Interviewer: A tyrosine in a target loop meets several of the starting antibody's side chains at once. It belongs to small ribosomal subunit protein bS6 from Legionella pneumophila.

The target sequence is: MRHYEIMFLVHPDQSEQVPGMVERYEGIITKHNGKIHRKEDLGRRQLAYSINKVHKAHYILMNVECNLDALNEIKNAFKFNDAILRHLITVQKQAITTESVLMKKEKETKVA

The starting antibody Fv is: VH: QVQLVQSGAEVKKPGASVKVSCKASGYTSSAYADEWVRQAPRQGLEWMGEISTFDEGPRLNQKFKDRVTMTRDTSTSTVYMELSSLRSEDTAVYYCARLIITDGQYYWGQGTLVTVSS VL: DIVMTQTPLSLSVTPGQPASISCRSSQSLVDDDGDSFLYWYLHKPGQPPQLLIYEATNRYSGVPDRFSGSGSGTDFTLKISRVEAEDVGVYYCMQKWEDPHTFGGGTKVEIK

Predicted starting complex, target first:
């Protein structure tokens, strides 16, 4: 078991499908006896650059603890999901459970 | 906390190449995108290109054709911009800017003066 | 390439007085959500550029509320309600709608 940070970018036209995608990817982690330490829906955000004339994406951030089998299954799921514009998976030294700076800023700027 | 430190000023002859580095220090994420912008004397800002950890390669301003390349070393959180076949009009201050995607903040390097003279 | 045209080229402002800078793009910068991919920067000599306004109207973190952006599509305005000595520099609009990203020619603001 290793710790990973996964960020994936979903085509904005598929934002309504994101909850189902996240549930499916969580299921892959738990099927392989992994754990999800952080899960953040960062919403639609401007891309740093245009991807095929798409200027925004729906950003999802996950920090997971899983084996290589789970990780490879997730990579394969990304590969065959046309709604995934980009993804990044990086090894982490430890679990990350605290909110990201982006999530904290969204909460601070919203009106109750 | 997060700092971008660029390599030092360089003096080059026409036809040479220059490679400017931009390294992050402090806590950072592996999810980032770097832009390079330059300013020649008495001129405005000019976008040179961008490289993201989400992509295999950079997106480059076609004005520079094949003279500009950008690479990264994720193990050191460093990005490089290389400009070849230097001309006198390439004399400029070169800036890197990093968006750390997980914090939504832009961080700027201090700038690198490149002087091209014979 | 998208051409960004700024007016005026320079402003000489009495401290405490307002300033207004106009930026026009050769193409629309607005997406289906109504967000414009227009950015305002301040560049002071010897310092890197600093972001003031993102997506035409939003103040970046730490930017004083005397700065405001307005406009959509092709016509944009940066306003400084009361110019202070620290506001001296060259102001640039910039588009991130398509590659290459392009800047306006700049507006020099100085205190008289």
């Amino acid at each position: 078991m290793r710790h990973y940070e996964i960020m994936f970018l979903v085509h904005p036209d598929q934002s309504e499908q994101v909850p189902g995608m996240v549930e499916r990817y969580e299921g892959i982690i738990t099927k392989h006896n992994g754990k999800i330490h952080r899960k953040e829906d960062l919403g639609r955000r401007q891309l740093a650059y245009s991807i095929n004339k798409v200027h925004k994406a729906h950003y999802i951030l996950m920090n997971v603890e899983c084996n290589l089998d789970a990780l490879n299954e997730i990579k394969n799921a990304f590969k065959f999901n046309d709604a995934i514009l980009r993804h990044l998976i990086t090894v982490q030294k430890q679990a990350i459970t605290t909110e990201s700076v982006l999530m904290k800023k969204e909460k601070e700027t919203k009106v109750a | 906390q997060v700092q971008l430190v660029q390599s030092g000023a360089e003096v080059k002859k026409p036809g040479a190449s220059v490679k400017v580095s931009c390294k992050a220090s402090g806590y950072t994420s592996s999810a980032y995108a770097d832009e390079w912008v330059r300013q020649a004397p008495r001129q405005g800002l000019e976008w040179m290109g961008e490289i993201s950890t989400f992509d295999e390669g950079p997106r480059l301003n076609q004005k520079f054709k094949d003279r500009v390349t950008m690479t990264r070393d994720t193990s050191t959180s460093t990005v490089y911009m290389e400009l070849s076949s230097l001309r006198s009009e390439d004399t400029a201050v070169y800036y890197c800017a990093r968006l750390i995607i997980t914090d939504g903040q832009y961080y700027w390097g201090q700038g690198t003066l490149v002087t091209v003279s014979s | 390439d998208i051409v960004m045209t700024q007016t005026p080229l320079s402003l000489s402002v009495t401290p405490g007085q307002p300033a207004s800078i106009s930026c026009r793009s050769s193409q629309s910068l607005v997406d289906d959500d109504g967000d414009s991919f227009l950015y305002w920067y301040l560049h002071k000599p010897g310092q890197p550029p600093q972001l003031l306004i993102y997506e035409a109207t939003n103040r970046y973190s730490g930017v004083p509320d005397r700065f405001s952006g307005s406009g959509s599509g092709t016509d944009f305005t940066l306003k400084i309600s009361r110019v202070e000595a620290e506001d001296v520099g060259v102001y640039y609009c910039m588009q991130k709608w398509e590659d290459p990203h392009t800047f306006g020619g700049g507006t020099k603001v100085e205190i008289k």

How should we read the comparisons?

Designer: Every structure and binding outcome here is computed rather than measured. Numbering is sequential along each chain. Antibody residues are marked heavy or light, and the others, including that tyrosine, Tyr49, belong to the target.

Interviewer: What does light p.Phe37Tyr do in CDR-L1?

Designer: Predicted binding is essentially unchanged. Either ring rests against Gln46, His55 and Lys56, and tyrosine adds a hydrogen bond to the His55 backbone. Elsewhere, heavy Asp103 gains a backbone hydrogen bond to Lys105, while heavy Ile101 leaves Tyr59. The starting design remains the current lead.

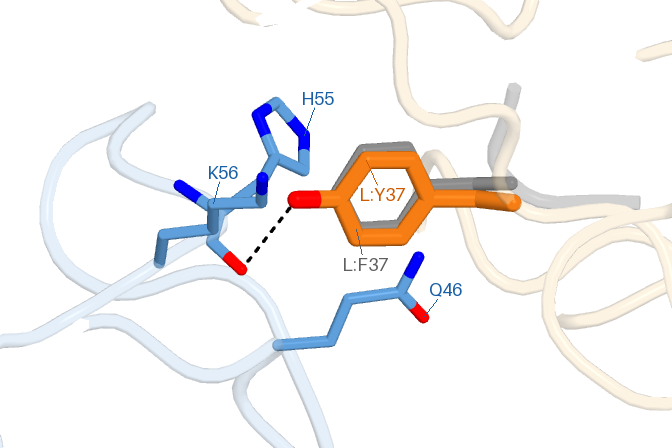
Light p.Phe37Tyr with target Gln46, His55 and Lys56, showing the old side chain in gray, the new in orange and target residues in blue. These views use one predicted model apiece and draw its polar contacts as dashes; a bond that most other predictions lack is treated as absent in the text.

Interviewer: And heavy p.Ala31Thr, in CDR-H1?

Designer: That is a predicted loss. Alanine only grazes Met7 and Leu88 on the target's strands. A branched side chain may crowd that spot, but the mutant cannot be placed reliably, so this is only an inference.

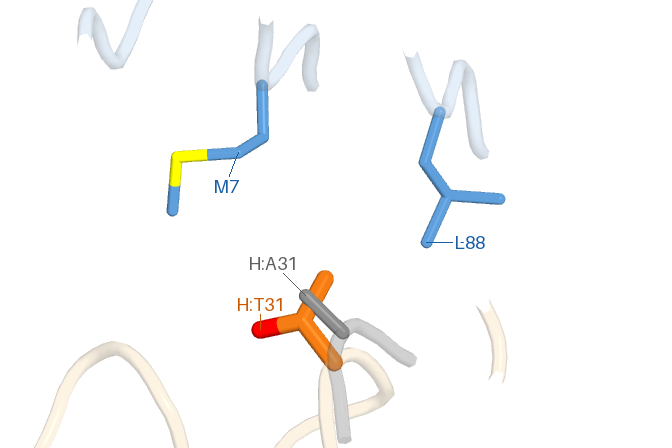
Heavy p.Ala31Thr with target Met7 and Leu88.

Interviewer: What about heavy p.Phe54Leu in CDR-H2, together with light p.Phe37Tyr?

Designer: The pair leaves the prediction about level. Heavy Phe54 covers Met7, Leu9, Arg86, His87 and Leu88, whereas leucine keeps only Leu88. Light Tyr37 again bonds to the His55 backbone but loses Lys56, and heavy Ile101 leaves Tyr59. The contacts don't explain why shedding so much packing costs so little. Neither substitution is kept.

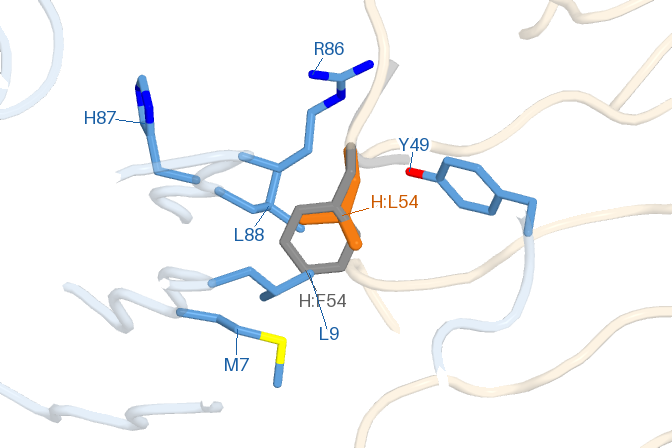
Heavy p.Phe54Leu with target Met7, Leu9, Tyr49, Arg86, His87 and Leu88.

Interviewer: How does the neighbouring heavy p.Asp55Glu fare?

Designer: It brings a predicted gain and becomes the current lead. Both acids hydrogen-bond to Tyr49, form a salt bridge with Arg86 and lie against both residues. The new contacts are elsewhere: heavy Ala31 meets Met7, heavy Gln105 meets Lys105, and heavy Asp103 makes a backbone hydrogen bond to Lys105. Glutamate's extra methylene may preserve the polar pairing while letting other loops settle closer.

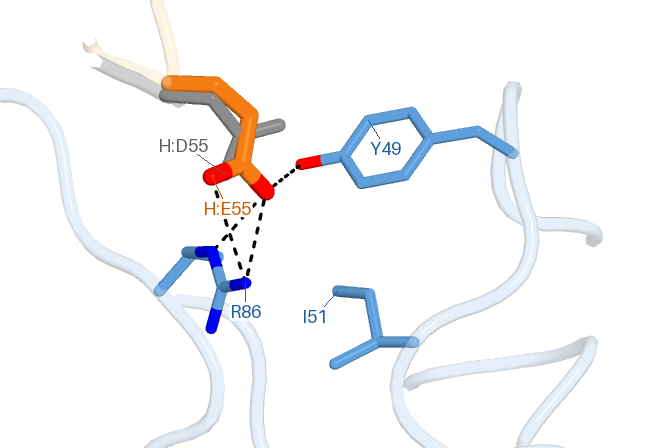
Heavy p.Asp55Glu with target Tyr49, Ile51 and Arg86.

Interviewer: In CDR-H3, what comes of heavy p.Gly104Leu?

Designer: A predicted loss. Glycine just brushes Leu102 and Lys105 in a target helix, and leucine makes fuller contact with Leu102. Perhaps the loop needs glycine's small size or backbone freedom more than it needs extra packing.

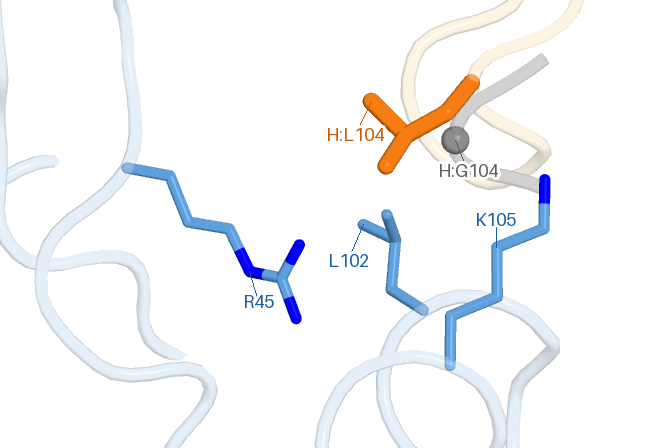
Heavy p.Gly104Leu with target Arg45, Leu102 and Lys105.

Interviewer: And heavy p.Asp103Ile, beside it?

Designer: The predicted loss is large. Isoleucine still touches Val101, but the backbone hydrogen bond to Lys105 goes, as do the contacts of heavy Ala31 with Met7 and heavy Gln105 with Lys105. Branching close to the backbone may distort the loop.

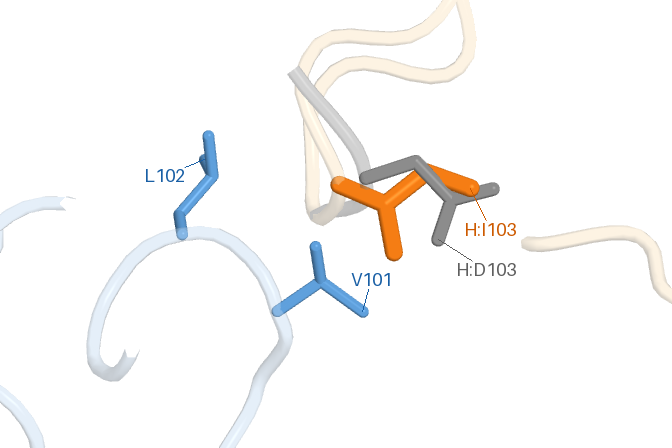
Heavy p.Asp103Ile with target Val101 and Leu102.

Interviewer: What happens with heavy p.Ala33Glu in CDR-H1?

Designer: This mutant shows a predicted gain, so the substitution joins heavy Glu55 in the current lead. Alanine scarcely reaches Ala48, while glutamate lies against Tyr49. No salt bridge appears, which suggests the benefit comes from reaching the target's ring.

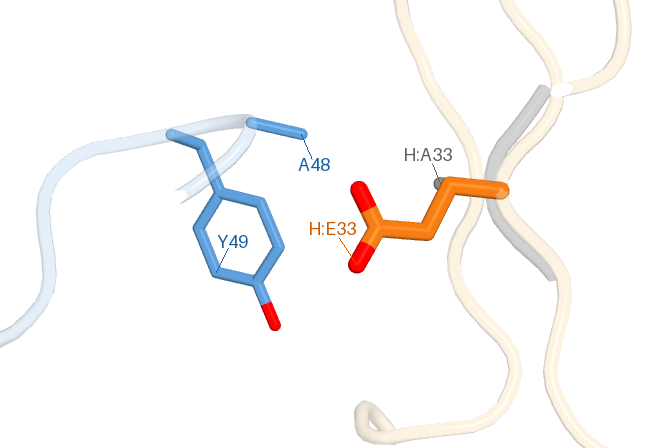
Heavy p.Ala33Glu with target Ala48 and Tyr49.

Interviewer: How does light p.Phe37Tyr behave on this background?

Designer: There is no appreciable predicted change, and phenylalanine stays. Both rings contact Gln46 and His55, with tyrosine adding its bond to the His55 backbone. That bond may only repay the cost of taking the hydroxyl out of water.

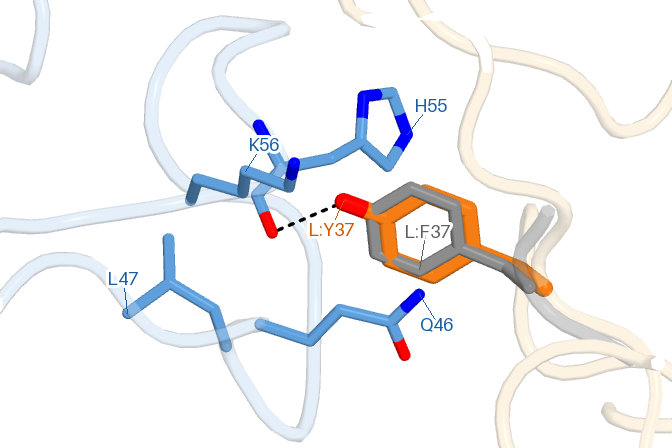
Light p.Phe37Tyr with target Gln46, Leu47, His55 and Lys56.

Interviewer: What about light p.Tyr39Val in CDR-L1 with light p.His101Trp in CDR-L3?

Designer: Together they give a predicted loss. Light Tyr39 hydrogen-bonds to Gln46, whereas valine finds no lasting contact. Light Trp101 presses against Ala48, which histidine hardly reaches, but heavy Glu33 and heavy Ser52 both lose Tyr49. The missing bond, the added bulk or both could be responsible.

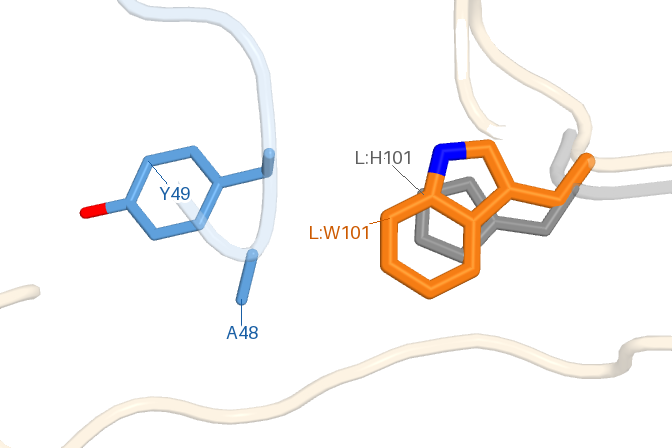
Light p.His101Trp with target Ala48 and Tyr49.

Interviewer: Back in CDR-H3, what does heavy p.Asp103Tyr do?

Designer: Predicted binding holds about steady, and aspartate stays. Both residues contact Val101, though heavy Ser30 loses its hydrogen bond and packing with Thr90. Since uncharged tyrosine is tolerated, isoleucine's problem seems more likely to be shape than lost charge.

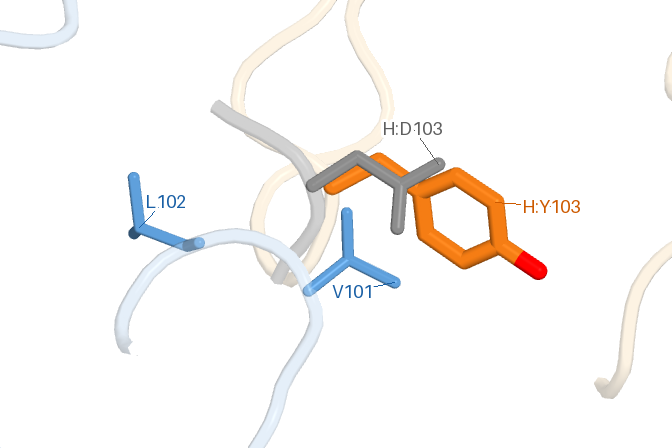
Heavy p.Asp103Tyr with target Val101 and Leu102.

Interviewer: And heavy p.Thr102Trp?

Designer: A large predicted loss follows. Threonine sits against Leu61, and its backbone hydrogen-bonds to the backbones of Val101 and Leu102. The mutant has no dependable modelled arrangement. An indole may simply be too big where the main chains come so close.

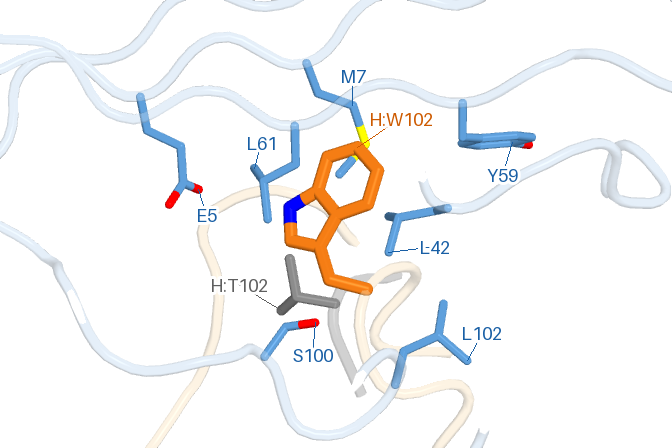
Heavy p.Thr102Trp laid onto the earlier design's pose, with target Glu5, Met7, Leu42, Tyr59, Leu61, Ser100 and Leu102.

Interviewer: What is the result of heavy p.Ser52Asn in CDR-H2?

Designer: Roughly a tie in the predictions, so serine stays. Serine rests against Tyr49, asparagine only skims it, and heavy Glu33 loses that ring too. The thinner contacts don't account for the level outcome.

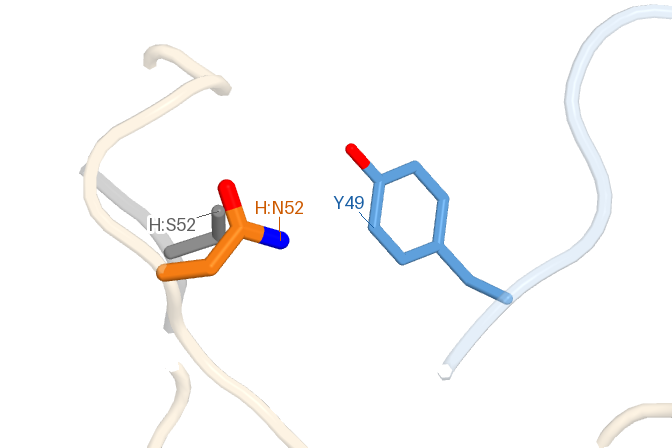
Heavy p.Ser52Asn with target Tyr49.

Interviewer: How about heavy p.Tyr32Val in CDR-H1 with light p.Ser36Gly in CDR-L1?

Designer: The pair yields a predicted gain, and both enter the current lead. Heavy position 32 has no persistent target contact before or after, and light position 36 keeps its backbone hydrogen bond to Gln46. Heavy Ser52 gains a hydrogen bond to Tyr49. The loops may settle differently, but neither substitution can be credited alone.

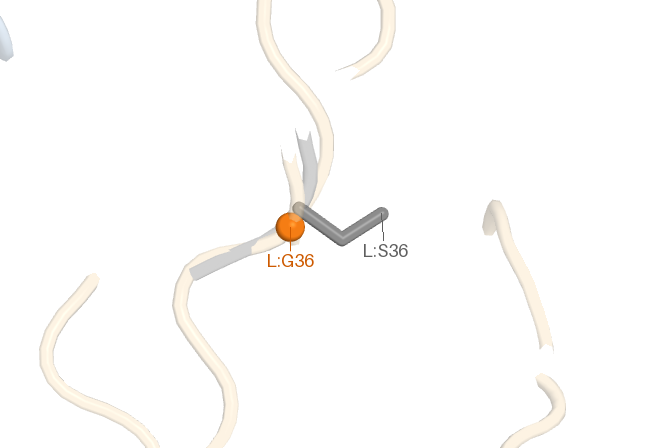
Light p.Ser36Gly, with no target residue close enough to be drawn.

Interviewer: What does heavy p.Gly104Glu do in CDR-H3?

Designer: It comes out as a predicted loss. Where glycine only brushes the helix, glutamate contacts Leu102 and forms a salt bridge with Arg45. However, heavy Ser29 loses its hydrogen bond to Glu5, heavy Ala31 leaves Met7, and heavy Ile101 leaves Tyr59. As with leucine, a side chain here may win local contact at the expense of overall fit.

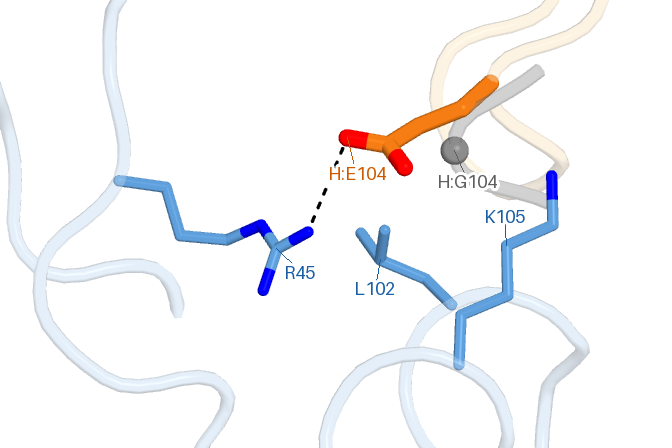
Heavy p.Gly104Glu with target Arg45, Leu102 and Lys105.

Interviewer: And light p.Phe37Trp in CDR-L1?

Designer: The prediction is a loss. Tryptophan keeps Gln46 and His55 and adds Leu47, so the contacts offer no clear cause. This spot may suit a single ring better than a fused pair.

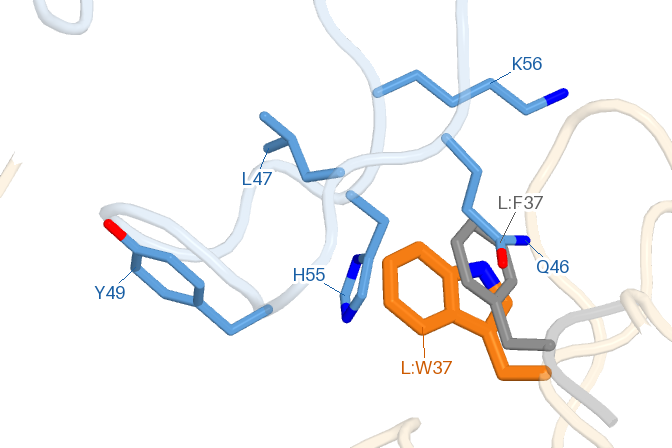
Light p.Phe37Trp with target Gln46, Leu47, Tyr49, His55 and Lys56.

Interviewer: Which design comes out best overall?

Designer: The one carrying heavy p.Tyr32Val, heavy p.Ala33Glu, heavy p.Asp55Glu and light p.Ser36Gly. It shows a large predicted gain over the start, with a confidently modelled interface.

Its sequence is: VH: QVQLVQSGAEVKKPGASVKVSCKASGYTSSAVEDEWVRQAPRQGLEWMGEISTFEEGPRLNQKFKDRVTMTRDTSTSTVYMELSSLRSEDTAVYYCARLIITDGQYYWGQGTLVTVSS VL: DIVMTQTPLSLSVTPGQPASISCRSSQSLVDDDGDGFLYWYLHKPGQPPQLLIYEATNRYSGVPDRFSGSGSGTDFTLKISRVEAEDVGVYYCMQKWEDPHTFGGGTKVEIK

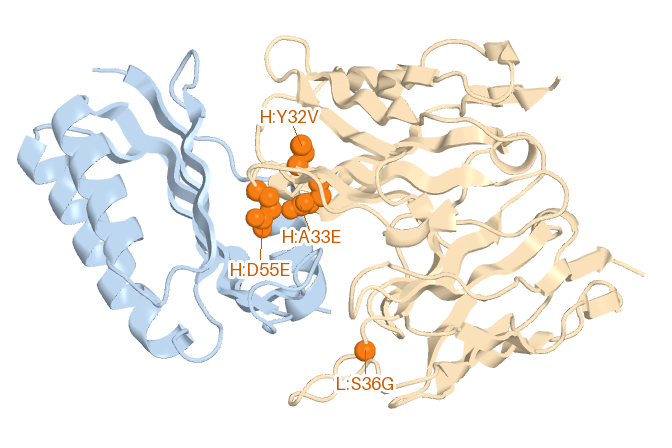
The final complex, with the target in pale blue, the binder in pale orange and side chains that differ from the start as orange spheres.

Interviewer: So what does this target want from a binder?

Designer: The predictions favor surrounding Tyr49 with heavy Glu33, heavy Ser52, heavy Arg59 and heavy Glu55, whose long acidic side chain also pairs with Arg86. On the strands, heavy Phe54 and heavy Ile101 supply nonpolar contact around Met7, though heavy Leu54 is tolerated alongside light Tyr37. Beside the helix, they favor compact heavy Thr102, bonded backbone to backbone with Leu102, and glycine at heavy 104.

In the light chain, aspartates 31, 33 and 35 pair with target Lys56, light Gly36 and light Tyr39 bond to Gln46, and light Trp97 holds His55. A single aromatic ring suits light 37, and heavy Val32 with light Gly36 is favored as a pair.

The predictions argue against threonine at heavy 31, tryptophan at heavy 102 or light 37, isoleucine at heavy 103, leucine or glutamate at heavy 104, and light Val39 combined with light Trp101. They favor extra reach toward Tyr49 while keeping CDR-H3's close fit to the helix.